What a Nucleotidyltransferase Surface Asked of an 80-Residue Binder

The target was a bacterial aminoglycoside nucleotidyltransferase, an enzyme of the family that inactivates aminoglycoside antibiotics by attaching a nucleotide to them. The sequence used, which may be one domain of the protein, was: MSRINPEDVVDFYKSLENLGIKIWIDGGFSVDALLGEQTRKHLDLDIAINQEDMVSLVRFLATEGYKEIRRDNEYNLVFGDKIGREIDIHAFISDKEGNIVGGIMYPTQSLTGLGTINGHLVRCISPEHMVKFLAQWVHKHPHKYLYVISSLCQKFSIEYPKEYIDVKKLY
Against it stood a small helical protein of 80 residues, the first incumbent: EDELFDIVRRIGKLSPADMEKVREFLQSFYDVEDDGEDDDDAEALKKLVFDVAKKARGDPAKYKELLSRLQEILDEAAQQ

Modelled complex:
């Protein structure tokens, strides 16, 4: 049962776009965006943001009733509101060529995904990098990730990772 | 499309009542317990399906029975 639903994600994304704050949808909602449908309920919304926009983002979140509830490090903050919706923020540092050189070290080409949530176009993680990431964890959560990896590989013509093949054999 | 993946996708769309039918079947099929790891009912049920499928994997007749029975339950749920 997700505390943030797709409608919340779209409202949040649009509000940030209107303020000139650029984000990328990450995590479970990035998978959903790439596939064009919600694959499961998600506990929180993961986003990537350039560190230079963090102050503006935090100010906006405060106006929406969010407060910092956890800080894993200076680049990974979690904000929650009164009804328990959570936004997990991952801040990266880029150089003037757009390469990620600090903060949360997203692979440089990973921030190139485009997808839809409730028909609204969003920036997200690329399908190739989502597959690579999910493959690292498929052994722990095969019920969550096997069919998602399969769907992404089929939709985007991506070669099935070895981790997927190895785990799929067990089922 | 893989039969197990089809089942997992369809479980995500079930009503709570229909999820309970699936859970009761799985528990009767093998004496297994849901370990309560996931706080989402649908995700917990998908995990139980995978656990039972893995346990049945070594017995082709039992595995085929498992998938066939799950598909029957899901088909009946879709008619309602």
């Amino acid at each position: 049962m997700s505390r943030i639903n797709p409608e919340d994600v779209v409202d949040f994304y649009k509000s940030l776009e209107n303020l000139g704050i650029k984000i990328w949808i990450d995590g479970g909602f990035s998978v959903d965006a790439l596939l064009g449908e919600q694959t499961r309920k998600h506990l929180d919304l993961d986003i990537a943001i350039n560190q230079e926009d963090m102050v503006s983002l935090v100010r906006f979140l405060a106006t929406e009733g969010y407060k910092e509830i956890r800080r894993d490090n200076e680049y990974n903050l979690v904000f929650g509101d009164k009804i328990g919706r959570e936004i997990d923020i991952h801040a990266f540092i880029s150089d003037k060529e757009g390469n990620i050189v600090g903060g949360i070290m997203y692979p440089t080409q990973s921030l190139t995904g485009l997808g839809t949530i409730n028909g609204h176009l969003v920036r997200c993680i690329s399908p190739e990098h989502m597959v690579k990431f999910l493959a690292q964890w498929v052994h722990k959560h095969p019920h969550k990730y096997l069919y998602v990896i399969s769907s992404l590989c089929q939709k985007f013509s991506i070669e099935y990772p070895k981790e997927y093949i190895d785990v799929k054999k067990l089922y | 499309e893989d039969e197990l993946f089809d089942i997992v996708r369809r479980i995500g769309k079930l009503s709570p009542a229909d999820m309970e039918k699936v859970r009761e079947f799985l528990q009767s099929f093998y004496d297994v317990e849901d370990d309560g790891e996931d706080d989402d009912d649908a995700e917990a049920l998908k995990k139980l399906v995978f656990d039972v499928a893995k346990k049945a994997r070594g017995d082709p007749a039992k595995y085929k029975e498992l998938l066939s029975r799950l598909q029957e339950i899901l088909d009946e749920a879709a008619q309602q």

Every structure here, and every verdict on binding, came out of a computation; nothing was measured at the bench.

The site was a largely helical face of the target, with His143, Lys144, Leu146, Tyr147 and Ser150 at its centre, the chain end at Leu170 and Tyr171 on one side, and a loop carrying Arg40 and Lys41 on another. It mixed greasy and aromatic surface with many positive charges. In the starting model, the binder's Phe5, on helix 1, and Phe50, on helix 3, filled the greasy parts. Its Asp2 and Asp38, both in loops, paired with target Lys168 and Lys144. Binder Arg9 and Lys46 hydrogen-bonded to Ser151 and Tyr147, and Tyr63, on helix 4, held the backbone of Tyr171.

The first variant carried two replacements, glutamate 37 to aspartate and phenylalanine 50 to isoleucine. Once both were in the sequence, affinity was predicted to be far lower, and the incumbent stayed. Glu37, in a loop, had made no steady contact. Phe50 had lain against target Pro142, His143, Leu146 and Tyr171. The variant's modelled placement was too uncertain to read new contacts from, but isoleucine is smaller and not aromatic, so it probably filled that pocket less well.

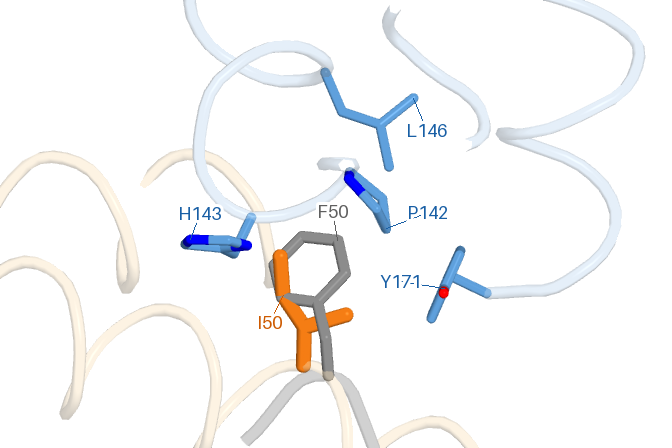
Phenylalanine 50 to isoleucine, with the old side chain in gray, the new one in orange and target residues Pro142, His143, Leu146 and Tyr171 in blue. Dashes in these pictures mark polar contacts in a single prediction; the text counts only contacts that most of the models share.

Next came valine 8 to alanine with arginine 9 to glutamate, neighbours on helix 1. The predicted consequence for complex formation was a large loss, and the incumbent was kept. Val8 and Arg9 had both rested on target Tyr147, and Arg9 had also hydrogen-bonded to Ser151. Ala8 touched nothing steadily, and Glu9 only grazed Tyr147. The shorter alanine and the reversed charge at position 9 may both have mattered; the pair did not separate them.

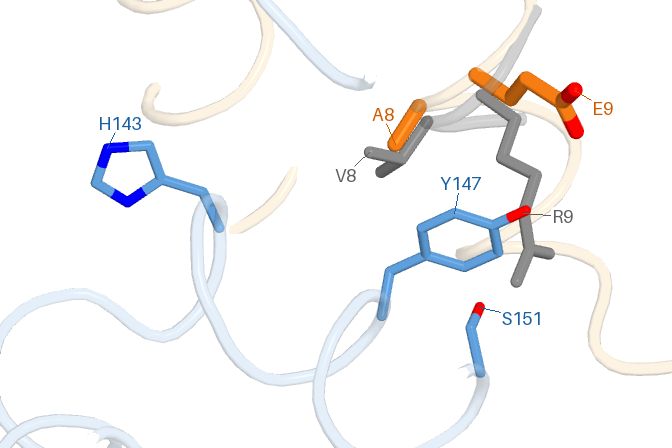
Arginine 9 to glutamate and valine 8 to alanine, shown near target residues His143, Tyr147 and Ser151.

The third variant combined aspartate 2 to glutamate with lysine 54 to proline. Under these replacements, the modelled interface with the target became much weaker, so the incumbent stood. Asp2 had paired with target Lys168, and Lys54, on helix 3, had lain along Tyr171. No reliable arrangement of the new complex emerged. Proline commonly disrupts the middle of a helix, which is a likely reason, though the change at position 2 was never tested apart from it.

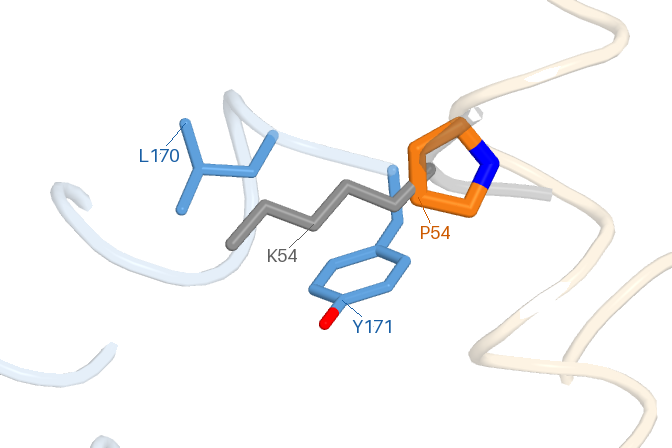
Lysine 54 to proline, with target residues Leu170 and Tyr171.

Then two basic residues of helix 3 were exchanged for each other's type: lysine 46 to arginine and arginine 57 to lysine. The predicted grip of this variant on the target tightened, and it became the new incumbent. Lys46 had touched His143 and hydrogen-bonded to Tyr147. Arg46 kept the bond to Tyr147 and added one to the backbone of target Thr39. Lys57 still lay against Tyr171, as Arg57 had. Arginine can form more hydrogen bonds than lysine, which may account for the gain, but the two replacements were not tried singly.

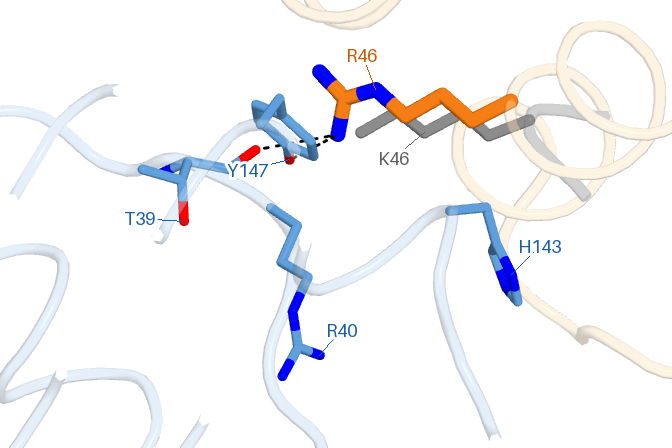
Lysine 46 to arginine, with target residues Thr39, Arg40, His143 and Tyr147.

On that new incumbent, glutamate 43 to phenylalanine was joined to lysine 54 to phenylalanine, both on helix 3. This variant was predicted to bind far less strongly than the running best and was dropped. Phe43 actually touched more of the target, reaching His143 and Lys144 as well as Arg40, and Phe54 kept the contacts of Lys54 with Leu170 and Tyr171. Yet the hydrogen bonds from Arg9 to Ser151 and from Arg46 to Tyr147 disappeared. Losing a negative charge beside Arg40 may also have hurt.

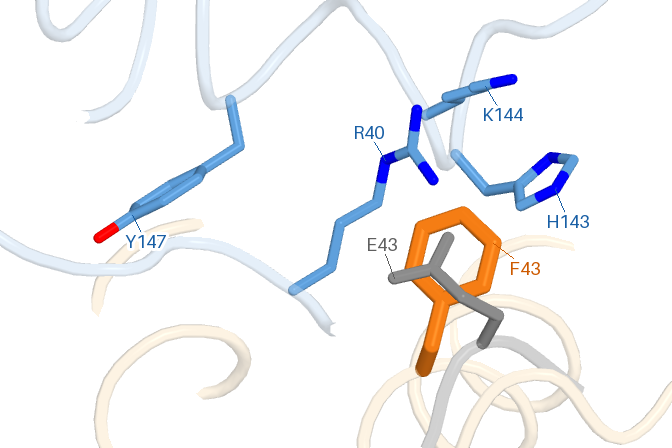
Glutamate 43 to phenylalanine, with target residues Arg40, His143, Lys144 and Tyr147.

Valine 8 to leucine and tyrosine 63 to phenylalanine were tried together. Relative to the running best, the pair was predicted to bind far worse, and the incumbent remained. Val8 had sat on target Tyr147, while Tyr63 had touched Tyr171 and hydrogen-bonded to its backbone. The model of the variant was not dependable enough to show what replaced those contacts. Phenylalanine has no hydroxyl, so the bond from position 63 could not have survived; whether leucine 8 also did harm stayed open.

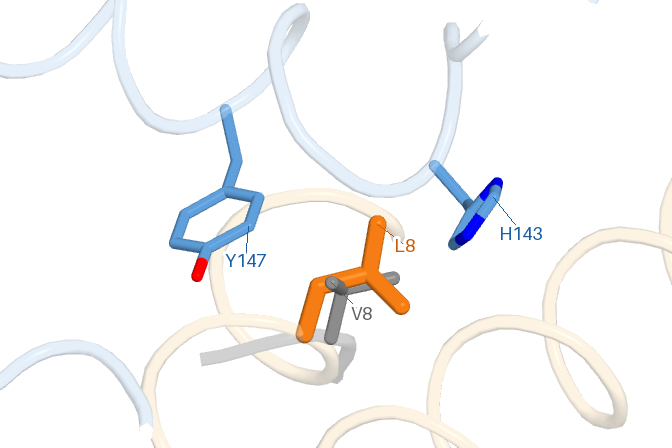
Valine 8 to leucine, with target residues His143 and Tyr147.

Another variant paired glutamate 1 to valine with glutamate 43 to tryptophan. With both in the sequence, affinity was predicted to be far lower, and the incumbent held its place. Glu1 had made only a marginal contact with target Gln154, and Val1 made none that lasted. Trp43 touched Arg40 and Lys144, and Asp38 gained a salt bridge to Lys144. Against that, the hydrogen bonds from Arg9 and Arg46 to Ser151 and Tyr147 were gone again, and Lys54 left Leu170. As with phenylalanine, a bulky uncharged ring had replaced an acid beside Arg40, a plausible source of trouble.

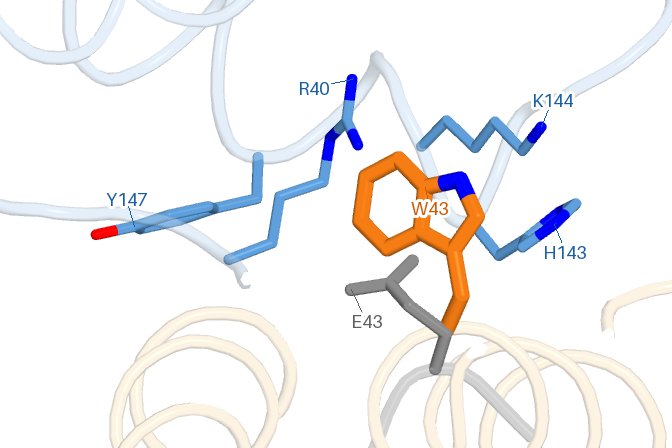
Glutamate 43 to tryptophan, with target residues Arg40, His143, Lys144 and Tyr147.

Leucine 4 to proline, on helix 1, went in with glutamate 43 to lysine. The consequence for the complex was predicted to be a large loss, and nothing was carried forward. Leu4 had touched target Tyr171, and Glu43 had lain against Arg40. The new complex could not be placed with confidence. Lysine would have set positive charge against positive charge at Arg40, and proline may have disturbed helix 1; either could have contributed.

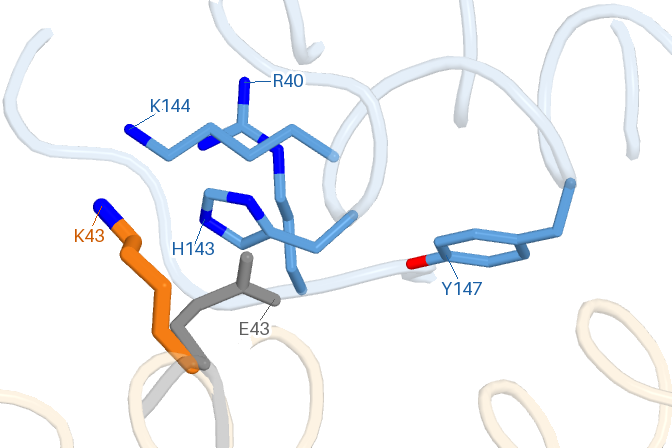
Glutamate 43 to lysine, laid onto the earlier design's pose, with target residues Arg40, His143, Lys144 and Tyr147.

The next pair was aspartate 38 to glutamate, in the loop before helix 3, and alanine 53 to valine, on that helix. Under these replacements, the modelled interface became stronger, and this variant took over as the incumbent. Asp38 had made only slight contact with His143 and Lys144; Glu38 hydrogen-bonded to His143 and formed a salt bridge with Lys144. Ala53 had touched nothing steadily, whereas Val53 rested on Tyr171. Asp40 also paired with Lys41, while Leu4 lost Tyr171. Longer side chains reaching the target at both positions probably helped, in shares that remained unknown.

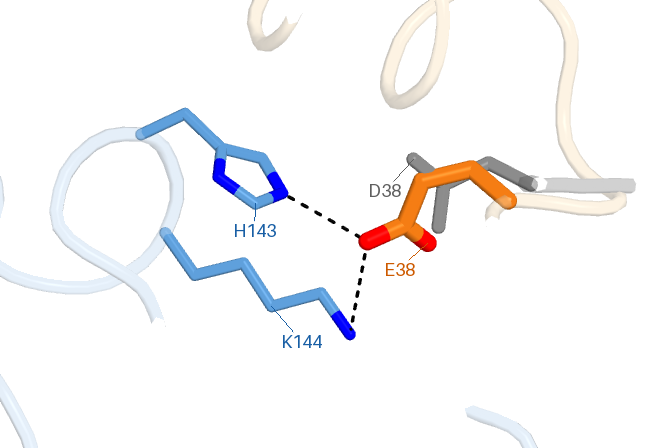
Aspartate 38 to glutamate, with target residues His143 and Lys144.

With that design as the reference, lysine 54 to arginine was combined with glutamine 79 to alanine, on helix 4. The variant's predicted grip neither tightened nor loosened, and the incumbent was retained. Lys54 had touched Leu170 and Tyr171; Arg54 kept only Tyr171. Position 79 made no steady contact before or after. Both side chains at 54 are long and positively charged, which may be why the exchange cost so little.

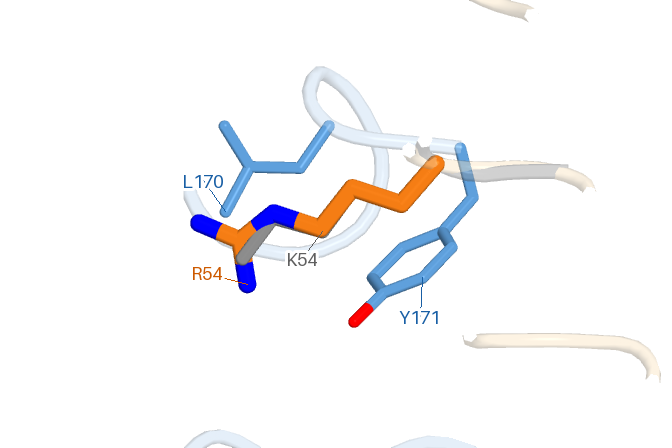
Lysine 54 to arginine, with target residues Leu170 and Tyr171.

Phenylalanine 5 to serine came with aspartate 39 to alanine. This variant was predicted to bind less strongly than the running best, which therefore stayed. Phe5 had covered Leu146, Tyr147, Ser150, Tyr164 and Lys168; Ser5 touched only Tyr147. Asp39 had paired with target Arg3, and Ala39 hardly reached it. New contacts from Leu4 to Tyr171 and Arg46 to Tyr147 did not make up the difference. A small polar side chain in place of a large aromatic one, and a lost charge pair, are both reasonable explanations.

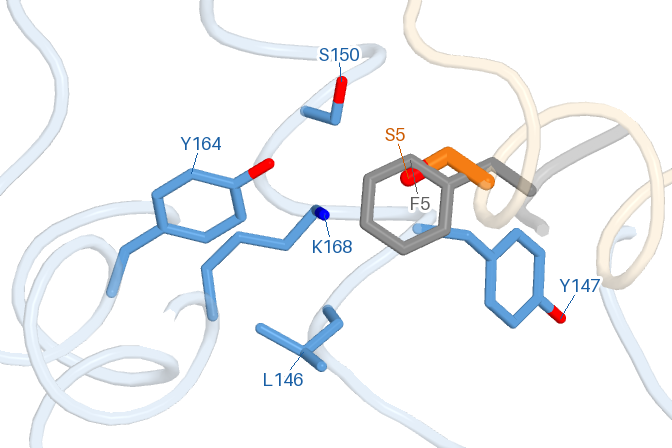
Phenylalanine 5 to serine, with target residues Leu146, Tyr147, Ser150, Tyr164 and Lys168.

Glutamate 43 to aspartate was then tested with lysine 54 to arginine. Relative to the running best, the pair was predicted to bind about the same, so the incumbent was not replaced. Glu43 had lain against Arg40; Asp43 formed a salt bridge with it and touched Lys144. Arg54 kept both contacts of Lys54. Elsewhere, Asp40 lost Lys41, and Arg46 gave up its hydrogen bonds to Thr39 and Tyr147 for contact with His143. These gains and losses may simply have offset each other.

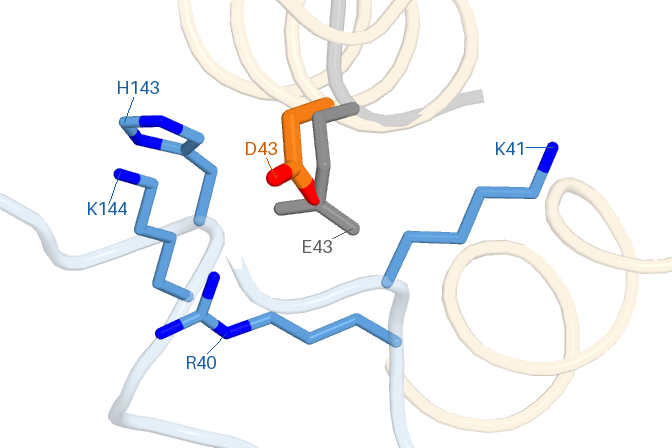
Glutamate 43 to aspartate, with target residues Arg40, Lys41, His143 and Lys144.

Arginine 46 to glutamate was paired with lysine 57 to arginine. With both in place, affinity was predicted to be far lower, and the incumbent survived. Arg46 had hydrogen-bonded to the Thr39 backbone and to Tyr147. Glu46 lost both and paired with Arg40 instead. Arg57 kept Tyr171 but not Leu170, and Arg9 and Asp40 lost their bonds to Ser151 and Lys41. The new salt bridge evidently did not compensate in the prediction, probably because several polar contacts went at once.

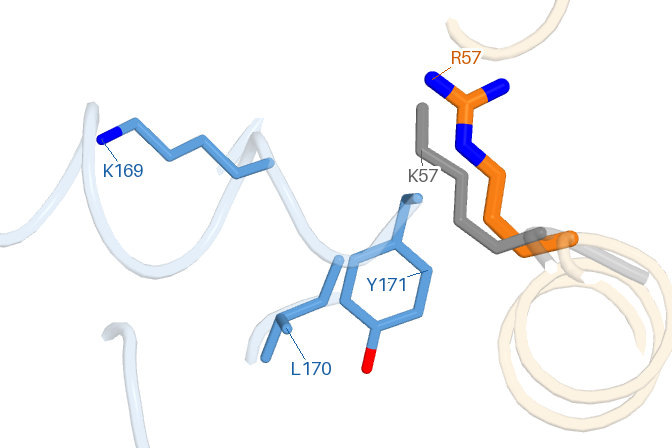
Lysine 57 to arginine, with target residues Lys169, Leu170 and Tyr171.

Valine 8 to alanine returned, now beside lysine 54 to valine. The predicted consequence for the complex was a loss, and the incumbent was kept. This time Ala8 still touched Tyr147, as Val8 had. Val54 kept Tyr171 but not Leu170, and Tyr63 lost its packing against Tyr171, while Leu4 gained contact there. Valine is shorter than lysine and uncharged, so position 54 was a plausible weak point, though not a proven one.

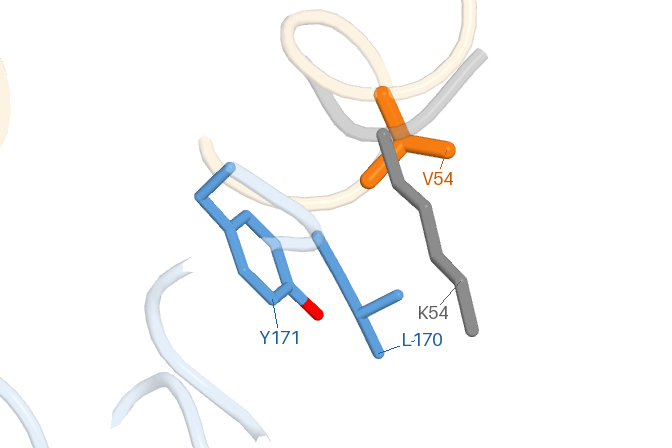
Lysine 54 to valine, with target residues Leu170 and Tyr171.

Valine 8 to alanine appeared once more, with glutamate 43 to aspartate. The modelled interface became neither stronger nor weaker, and the incumbent stayed. Ala8 again held on to Tyr147, and Asp43 again paired with Arg40 and touched Lys144. Arg46 lost its bonds to Thr39 and Tyr147, and Asp40 its bond to Lys41. Keeping an acid beside Arg40 may have helped to balance those losses.

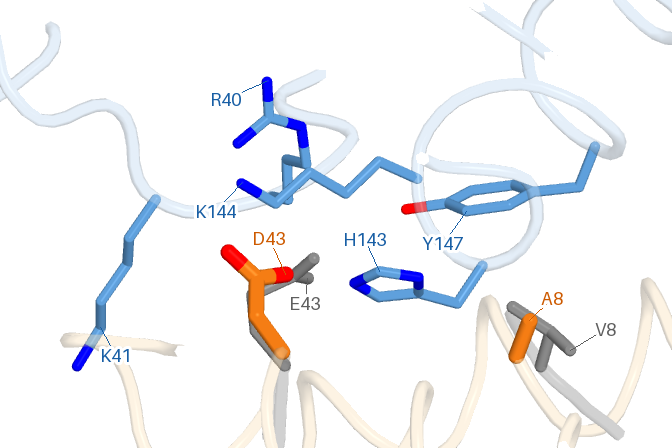
Glutamate 43 to aspartate and valine 8 to alanine, with target residues Arg40, Lys41, His143, Lys144 and Tyr147.

Lysine 54 to glutamate was joined by lysine 57 to phenylalanine. The variant's predicted grip on the target loosened greatly, and it was set aside. On paper the contacts looked respectable: Glu54 touched Tyr171 and hydrogen-bonded to it, and Phe57 kept the contacts of Lys57 with Leu170 and Tyr171. Only Tyr63's packing against Tyr171 was lost. The contacts did not explain so large a drop.

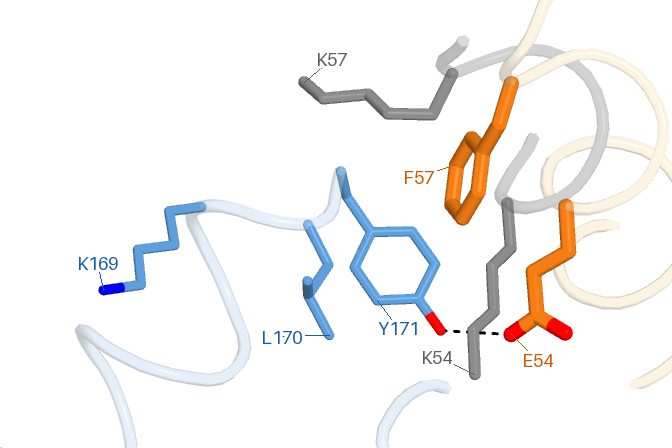
Lysine 57 to phenylalanine and lysine 54 to glutamate, with target residues Lys169, Leu170 and Tyr171.

Aspartate 41 to glutamate accompanied another trial of lysine 54 to arginine. The variant was predicted to bind about as strongly as the running best, which kept its place. Position 41, at the start of helix 3, had no steady contact with either acid. Arg54 kept Tyr171 and lost Leu170. Once again the retained length and positive charge at position 54 probably made the exchange tolerable.

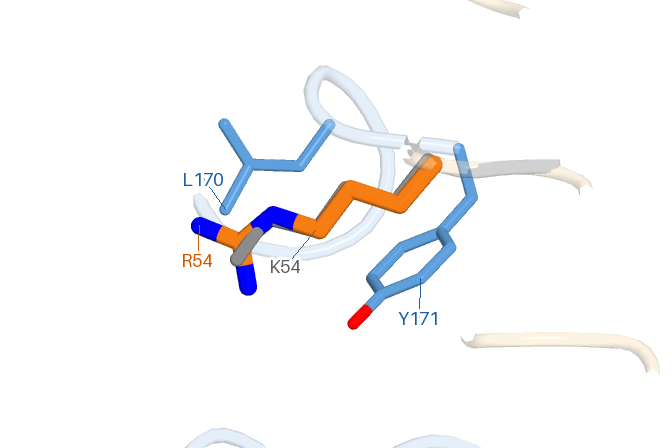
Lysine 54 to arginine in the variant that also carried aspartate 41 to glutamate, with target residues Leu170 and Tyr171.

Glutamate 38 to leucine was combined with lysine 57 to valine. Relative to the running best, this pair was predicted to bind worse, and it was not adopted. Glu38 had hydrogen-bonded to His143 and paired with Lys144; Leu38 made no steady contact. Val57 kept Tyr171 but lost Leu170. Leucine cannot form a charge pair with Lys144, which is a likely part of the loss.

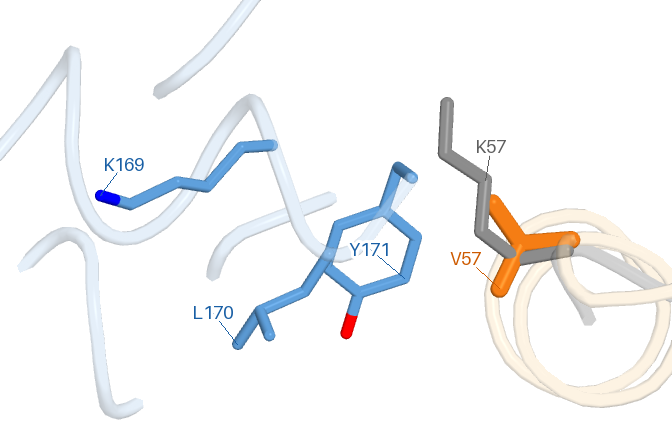
Lysine 57 to valine, with target residues Lys169, Leu170 and Tyr171.

The best design overall was therefore the one with arginine 46, lysine 57, glutamate 38 and valine 53, predicted to bind far better than the starting protein: EDELFDIVRRIGKLSPADMEKVREFLQSFYDVEDDGEEDDDAEALRKLVFDVVKKAKGDPAKYKELLSRLQEILDEAAQQ

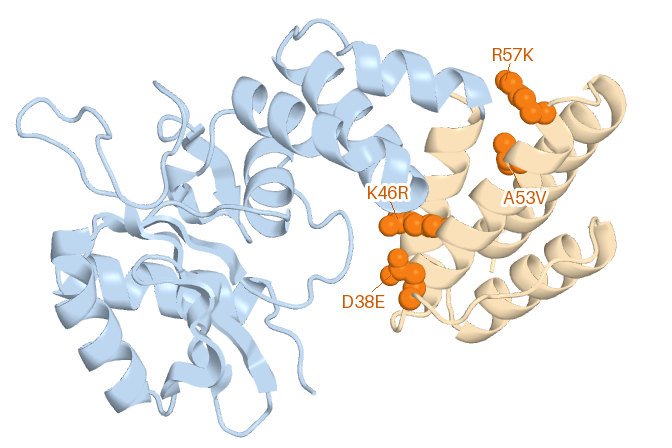
The whole final complex, with the target in pale blue, the binder in pale orange and the side chains that differ from the start as orange spheres.

What, then, did this target want? The predictions favored large aromatic side chains at positions 5 and 50, against the greasy surface around Leu146 and Tyr147, and a tyrosine at 63 to hold the backbone of Tyr171. Each was challenged only once, in company, so the support is suggestive.

Around that core, they favored acids facing the target's positive charges: glutamate at 38 for Lys144 and His143, aspartate at 39 for Arg3, and either acid at 43 for Arg40. Phenylalanine, tryptophan and lysine at 43 all appeared in much weaker variants. Arginine suited 46, where it reached Thr39 and Tyr147, and glutamate there came with a large loss.

At 54, lysine and arginine looked interchangeable, while phenylalanine, valine, glutamate and proline all came with losses. Lysine at 57 belonged to the best design, and every departure from it sat in a losing pair. Valine at 53 accompanied a gain. At 8, alanine was tolerated in one pairing, so that position seemed less demanding.

The predictions also counselled against proline within the helices, and against judging a replacement by its own contacts alone: the aromatic rings at 43 touched more of the target, yet the variants carrying them fared far worse.